Q: What surface does this antibody Fv cover on its target, a type II toxin-antitoxin system RelE/ParE family toxin from Gammaproteobacteria?

Target sequence: MFENVRIRPEAELDLQDAYSYFEQCRIGLGADFMECVQIALAKISSDYQHYPLVYKSIRRILVRRFPYAVFFKKVNDIIIVFAVLHCARKTMTWRART

Starting design: VH: EVQLVESGGGLVQPKGSLKLSCAASGFIFNVYNMNWVRQAPGKGLEWVARINHQLLSYVTYYADSVKDRFTISRDDSQSMLYLQMNNLKTEDTAMYYCVRGTFDYWGQGTSVTVSS VL: DIQMTQSPASLSASVGETVTITCRASGNIRNLLAWFQQKQGKSPQLLVYNANKLFDGVPSRFSGSGSGTQYSLKINSLQPEDFGSYYCQHNYGNIWTFGGGTKLEIK

Co-folded model of the target and the binder:
Amino acid sequence: MFENVRIRPEAELDLQDAYSYFEQCRIGLGADFMECVQIALAKISSDYQHYPLVYKSIRRILVRRFPYAVFFKKVNDIIIVFAVLHCARKTMTWRART
Amino acid sequence: EVQLVESGGGLVQPKGSLKLSCAASGFIFNVYNMNWVRQAPGKGLEWVARINHQLLSYVTYYADSVKDRFTISRDDSQSMLYLQMNNLKTEDTAMYYCVRGTFDYWGQGTSVTVSS
Amino acid sequence: DIQMTQSPASLSASVGETVTITCRASGNIRNLLAWFQQKQGKSPQLLVYNANKLFDGVPSRFSGSGSGTQYSLKINSLQPEDFGSYYCQHNYGNIWTFGGGTKLEIK
């Protein structure tokens, strides 16, 4: 996708789970979600510093149209996405992945 | 308008190889998983393979009947789906359909005949 | 792998009748079941997804029902354009399968 963005296995599972959930709601809604995630990843790829720290070195961006957030951190020149979770999920869910 | 156009089918001998292509248009290709489905003459439908989109790391899945012989791949910059078929058997004779991951749109199919 | 058993394999009915086609899954597929119609010489077309959701543009005389391992497609008031083959398919998990199909012939 973006050369400076890496998605960890746990976040890939988050994406698969969300995609499946939205496709069960309505055909094509999962694709809409993934498009909005791609837009969020483009924003952090170009301007990660705009998004506030929420815990230690971890930053968060909201996914437009969907109640989801992307959790990421910058390590050297690479942005690592380690969680994509519903905004109501417990904080410990994504902190445990750090 | 969503379109899926398959090509690359034909007649091939057993143990031969063939590569199918599917040109996609009318939708944002890179956020859809993609599938191949086949139908032997006079028979039912058989799902063959799926490739996930980029955010799901292009993970691939195969039916047991084709595993280790077929390879699904995609080129998102060209909106193309591919199926590389190796070590072909007469049982692989079928119409091959390119299918969007939601199964809401199917191509017209490309015919593959594996015969001595 | 989850196998789909579809019945009947063939069915004849008159215009105006109501018919039901069934699919049984060898394990729980969590309503991740679709129904397709295929007319002679044409590609399949989606009718119903997620067990009971009607795809856009499909006539309301088609309906899907079921849960767990047992699913049905019902066609009310058959029309001449409804003859053809019908397939169920599950998309639960990573390996997906179709039912064996039902050939619907109009008397």

A: It covers a mostly helical face. The VH loops lie over E12, L15, Q16 and the stretch from A31 to Q38, and reach M1. VL and CDR-H3 meet E23, Q24 and the following loop at R26 and I27. Binder residues carry a VH or VL label, numbered sequentially along each chain, and unlabelled residues are the target's. All structures and outcomes here come from structure prediction, with no binding measured.

Q: What happens with VH Q54M, VH L56N and VH D104F?

A: Predicted affinity decreases sharply against the starting design, which remains the incumbent. Originally VH Q54 touches M1, VH L56 rests against L15, Q16 and M34, and VH D104 meets I27. The variant cannot be placed reliably, so its contacts are unknown. Polar asparagine may suit the leucine's largely hydrophobic patch poorly, but any of the changes could contribute.

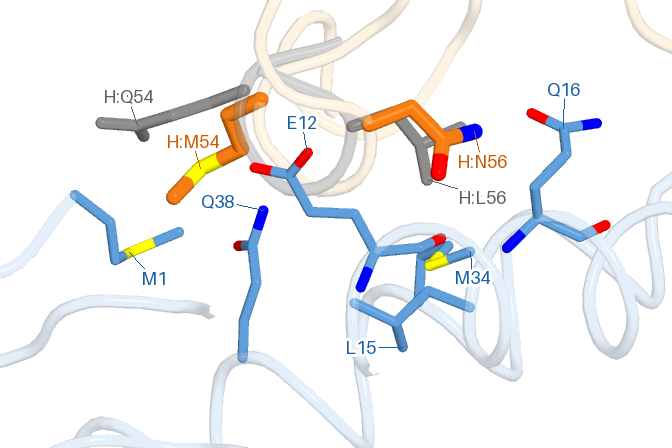
VH L56N and VH Q54M laid onto the earlier pose near M1, L15, Q16 and M34, with old side chains gray, new ones orange and target residues blue. These views use one predicted model apiece and draw its polar contacts as dashes; the text goes by what most predictions agree on, which may be fewer bonds.

Q: How about VH Y32D, VH L56M and VL Y49F?

A: This variant is expected to be a much weaker binder, and is dropped. In the incumbent, VH Y32 lies against A31, VH L56 against the L15 patch, and VL Y49 against R26 and I27. Again no dependable pose emerges. Trading a ring for a charge beside A31 could be costly, though the milder substitutions cannot be cleared.

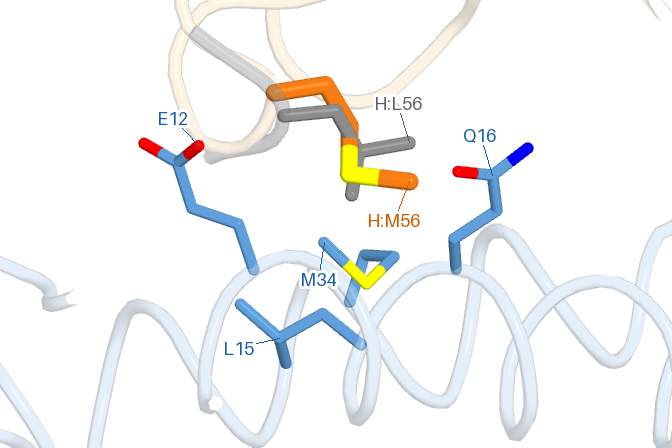
VH L56M with target E12, L15, Q16 and M34.

Q: What do VH I28T, VH N33H and VH Q54L do?

A: Together they are predicted to be beneficial, and all enter the incumbent. VH T28 keeps the isoleucine's contact with E35 and adds a hydrogen bond, as a hydroxyl can with a carboxylate. VH H33 settles against Y19, which asparagine only grazes, and VH L54 retains the contact with M1. Elsewhere, VH N30 gains a hydrogen bond to Q38 while VH T102 loosens from I27. The credit cannot be divided among the changes.

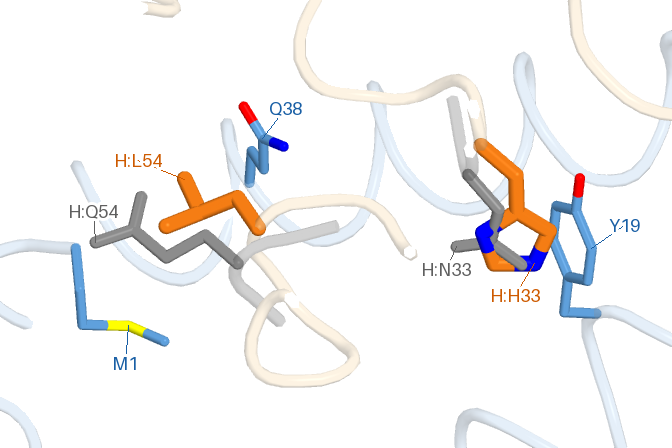
VH Q54L and VH N33H with target M1, Y19 and Q38.

Q: And VH N30S on its own?

A: Predicted affinity decreases, so asparagine stays. Its amide forms a hydrogen bond with Q38, whereas serine hardly reaches that residue. The shorter side chain probably cannot span the gap.

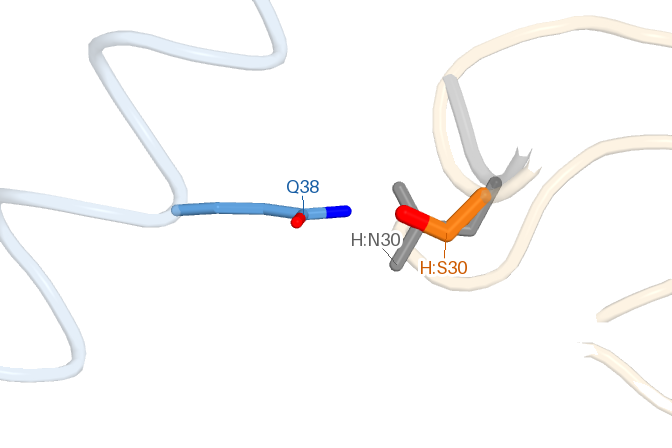
VH N30S with target Q38.

Q: What comes of VH T102G, VL L32M and VL W96Y?

A: The result is expected to be a stronger binder and becomes the incumbent. VH T102 brushes E23 and I27, and glycine brushes only I27. VL M32 touches Q24 more lightly than leucine does, and neither residue at VL 96 makes lasting contact with the target. These contacts do not explain the gain.

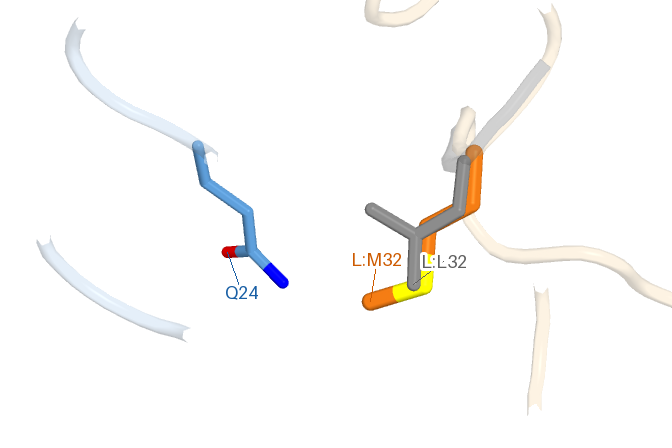
VL L32M with target Q24.

Q: Does VL D56I make a difference?

A: It is predicted to be neutral, and the incumbent keeps aspartate. Neither side chain engages the target consistently, which may be why exchanging a charge for a hydrophobic group matters so little.

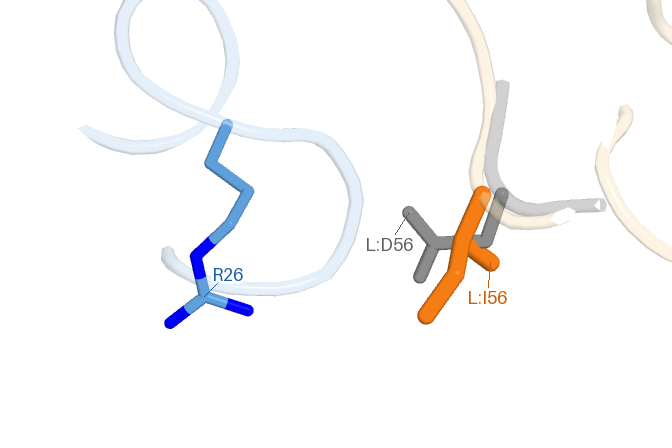
VL D56I with target R26.

Q: What about VH V31A?

A: The change is predicted to be deleterious and is not kept. Valine nestles against A31, M34 and E35, while alanine retains only A31. The valine's branches likely fill space along this helix that a methyl group leaves empty.

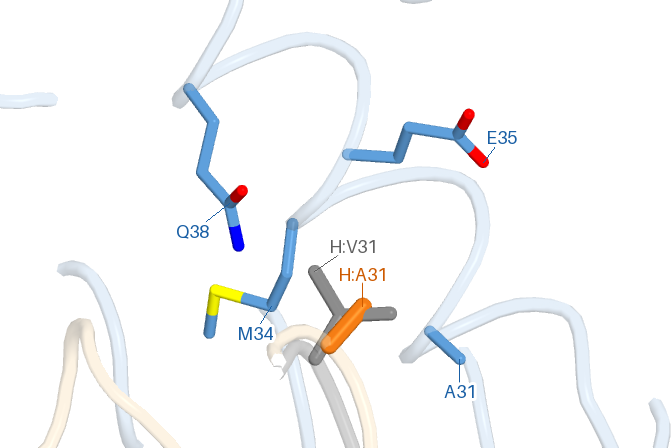
VH V31A with target A31, M34, E35 and Q38.

Q: How does VL M32R fare?

A: Predicted affinity decreases, and methionine stays. Arginine lies more fully against Q24 than methionine does, so extra contact alone is no advantage here. One possible cost is bringing a charge to the interface without an evident partner.

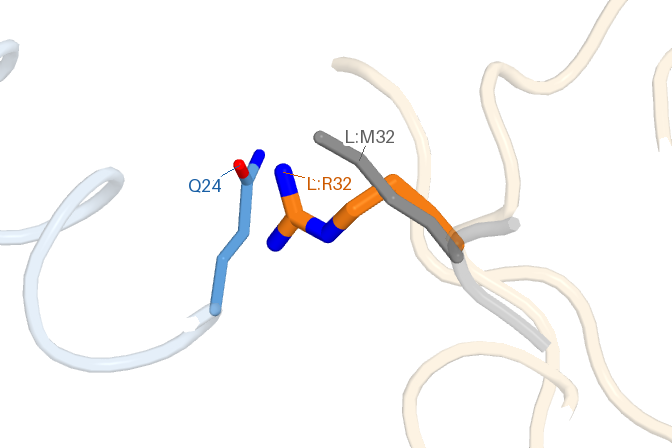
VL M32R with target Q24.

Q: What is the effect of VH L54R, VH L55Q and VL Y49V?

A: The combination is predicted to be strongly deleterious and is set aside. In the incumbent, VH L54 meets M1, VH L55 sits against M34, V37 and Q38, and VL Y49 covers R26 and I27. The variant's placement is uncertain. Putting polar groups on hydrophobic surface and removing a ring could each do harm.

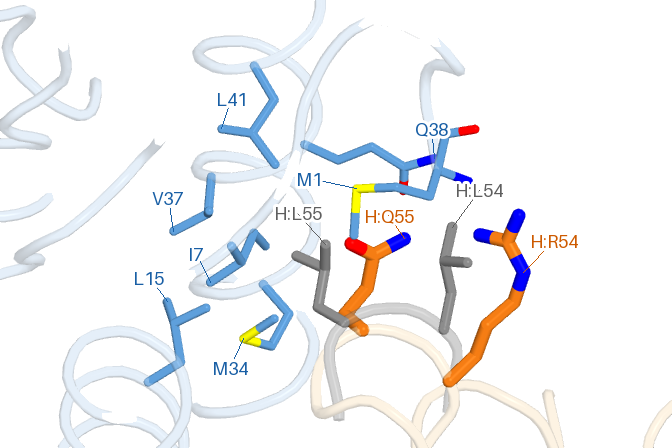
VH L55Q and VH L54R with target M1, M34, V37 and Q38.

Q: And VH L54T, VL Y49V and VL F55L?

A: A much weaker binder is expected, so the incumbent stands. Besides shortening the side chain at M1, these changes remove the VL Y49 and VL F55 rings that lie against I27. There is no trustworthy pose to inspect, but smaller side chains may cover that loop poorly.

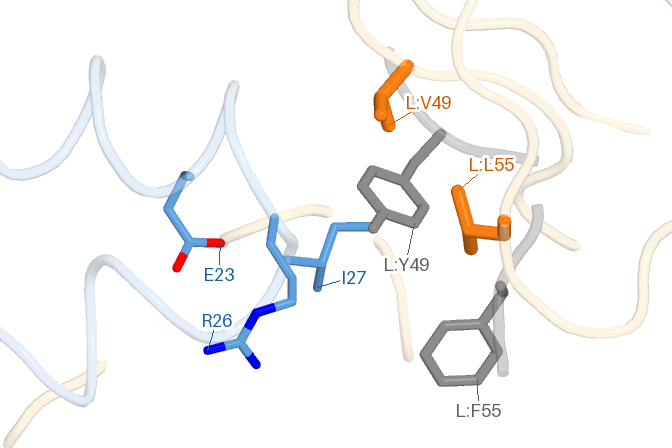
VL Y49V and VL F55L with target E23, R26 and I27.

Q: What follows from VH G102R, VH D104Q and VL Y49I?

A: Predicted affinity decreases steeply, and none is adopted. All these positions border I27 in the incumbent, and the variant finds no well-defined pose. Arginine may crowd the space glycine leaves. VL Y49 has also been replaced in several trials with large predicted losses, which suggests it matters, although it has never changed alone.

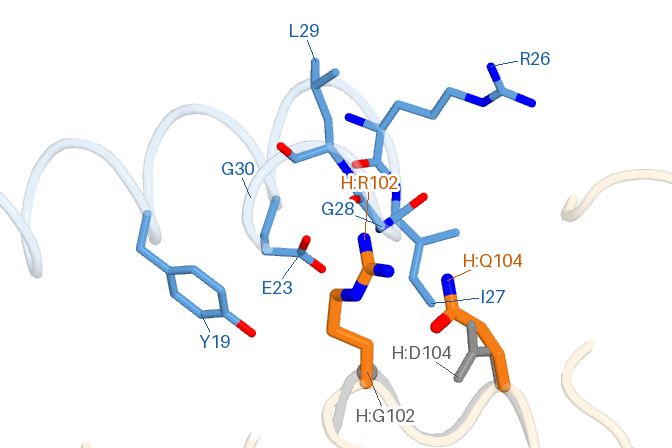
VH G102R and VH D104Q laid onto the earlier pose near target E23, R26, I27 and G28.

Q: What does VH H53P do?

A: Predicted affinity increases, and proline joins the incumbent. Histidine rests against M34, while proline only skims it, so added contact is not the explanation. Proline restricts the backbone and may hold CDR-H2 in a shape that suits the neighbouring leucines.

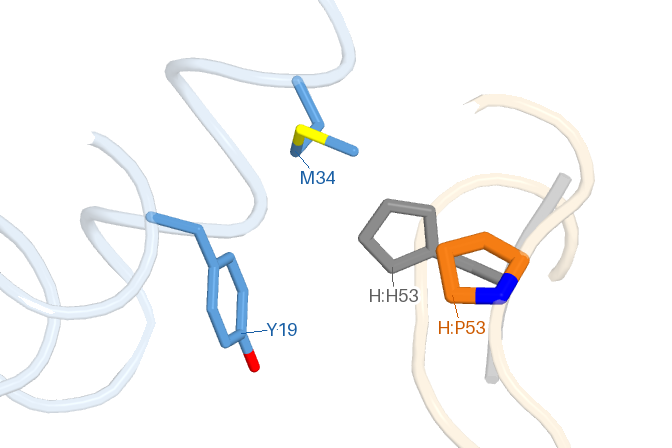
VH H53P with target Y19 and M34.

Q: How do VH V31L, VH S57L and VL K53N turn out?

A: They are predicted to be highly deleterious as a set, and are discarded. VH L31 keeps M34 and E35 but loses A31. VH L57 still touches E12 but cannot make the serine's hydrogen bond, and VH T28 loses E35 altogether. VL N53 gains a hydrogen bond to the Q24 backbone, where lysine only grazes Q24 and C25. That gain seems too small to offset the lost fit and bonds to the glutamates.

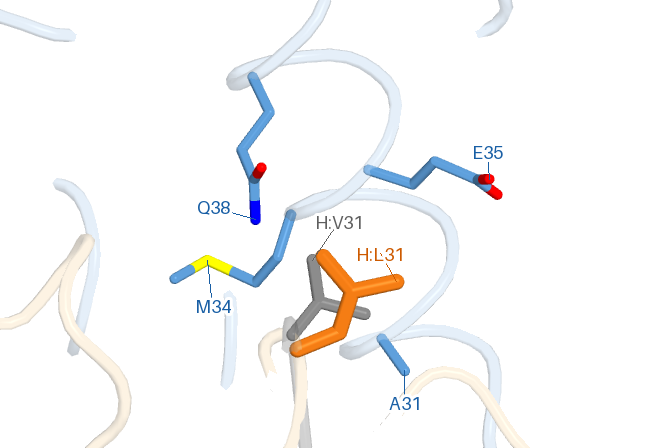
VH V31L with target A31, M34, E35 and Q38.

Q: What about VH L54F, VH L55I and VH L56P?

A: This design is expected to be a far weaker binder and does not replace the incumbent. VH F54 shifts from M1 to F2 and makes a backbone hydrogen bond with Q38. VH 55 exchanges M1, M34, V37 and Q38 for I7, L15 and L41, while VH 56 exchanges L15, Q16 and M34 for F2, V5 and I7. VL K53 gains hydrogen bonds to the backbone of Q24 and C25, but VH T28 loses E35 and VH S57 loses its bond to E12. The loop appears to reseat at the expense of those polar contacts.

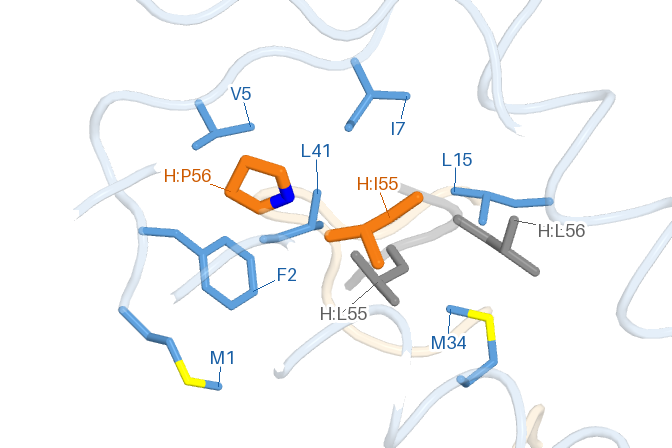
VH L55I and VH L56P with target F2, V5, I7, L15, M34 and L41.

Q: What happens with VH N30R, VH Y32F and VL F55R?

A: Predicted affinity decreases, leaving the incumbent in place. VH R30 preserves the hydrogen bond to Q38 and also lies against it, and VH F32 still meets A31. VL R55, however, gives up the phenylalanine's contact with I27. That is a plausible cause, though this trial does not isolate it.

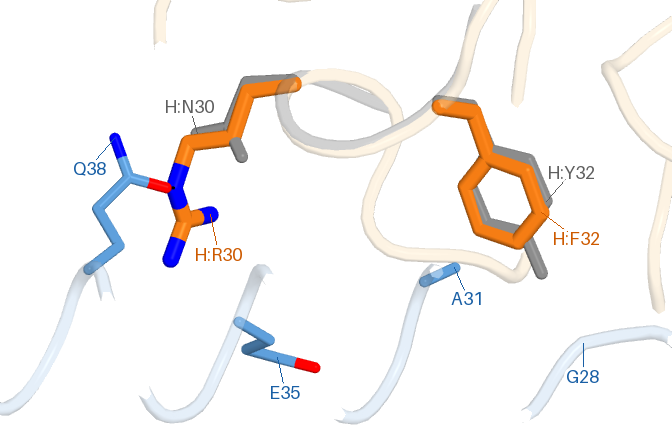
VH N30R and VH Y32F with target G28, A31, E35 and Q38.

Q: And VH T28K, VH L54Q and VL F55L?

A: Overall they are predicted to be neutral, and the incumbent is retained. VH K28 stays against E35, with a salt bridge replacing the threonine's hydrogen bond. Meanwhile VH Q54 lets go of M1, VL L55 only brushes I27, and VH N30 loses its bond to Q38. The salt bridge may balance these losses, or each effect may be small.

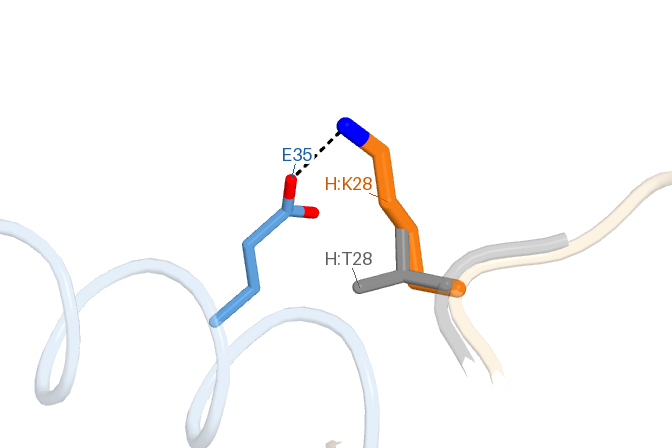
VH T28K with target E35.

Q: Which design is best overall?

A: The incumbent formed by adding VH H53P is expected to be a much stronger binder than the start, and its interface is modelled with confidence. It also carries VH I28T, VH N33H, VH Q54L, VH T102G, VL L32M and VL W96Y.

Final design: VH: EVQLVESGGGLVQPKGSLKLSCAASGFTFNVYHMNWVRQAPGKGLEWVARINPLLLSYVTYYADSVKDRFTISRDDSQSMLYLQMNNLKTEDTAMYYCVRGGFDYWGQGTSVTVSS VL: DIQMTQSPASLSASVGETVTITCRASGNIRNMLAWFQQKQGKSPQLLVYNANKLFDGVPSRFSGSGSGTQYSLKINSLQPEDFGSYYCQHNYGNIYTFGGGTKLEIK

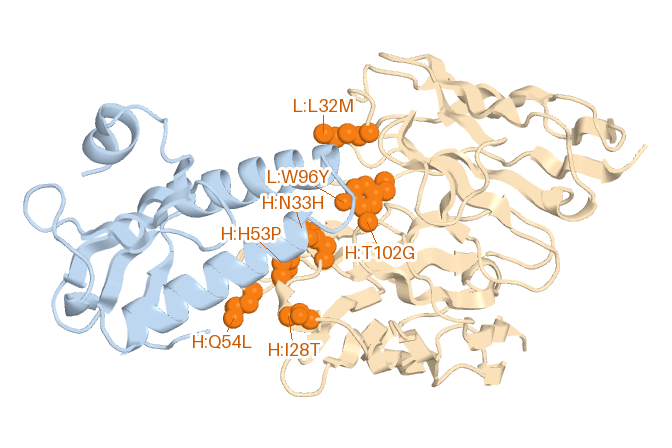
The whole final complex, with the target pale blue, the binder pale orange and side chains that differ from the start as orange spheres.

Q: What does this target want from a binder?

A: The predictions favor hydrophobic cover around M34, bordered by polar partners. Single changes support valine over alanine at VH 31, asparagine over serine at VH 30 to reach Q38, proline over histidine at VH 53, and methionine over arginine at VL 32.

Combined changes give less certain support to leucines at VH 55 and VH 56 over L15, M34 and V37, rings at VH 32 for A31 and VH 33 for Y19, and hydrogen-bond donors at VH 28 for E35 and VH 57 for E12. At the R26 and I27 loop, they favor keeping VL Y49, with VL F55 and a small VH 102 nearby. VL 56 and, less clearly, VH 54 appear more tolerant.

The predictions argue against shrinking VH 30 or VH 31, bringing arginine beside Q24 or I27, replacing VL Y49, and rebuilding the CDR-H2 leucines together, even when doing so creates new contacts.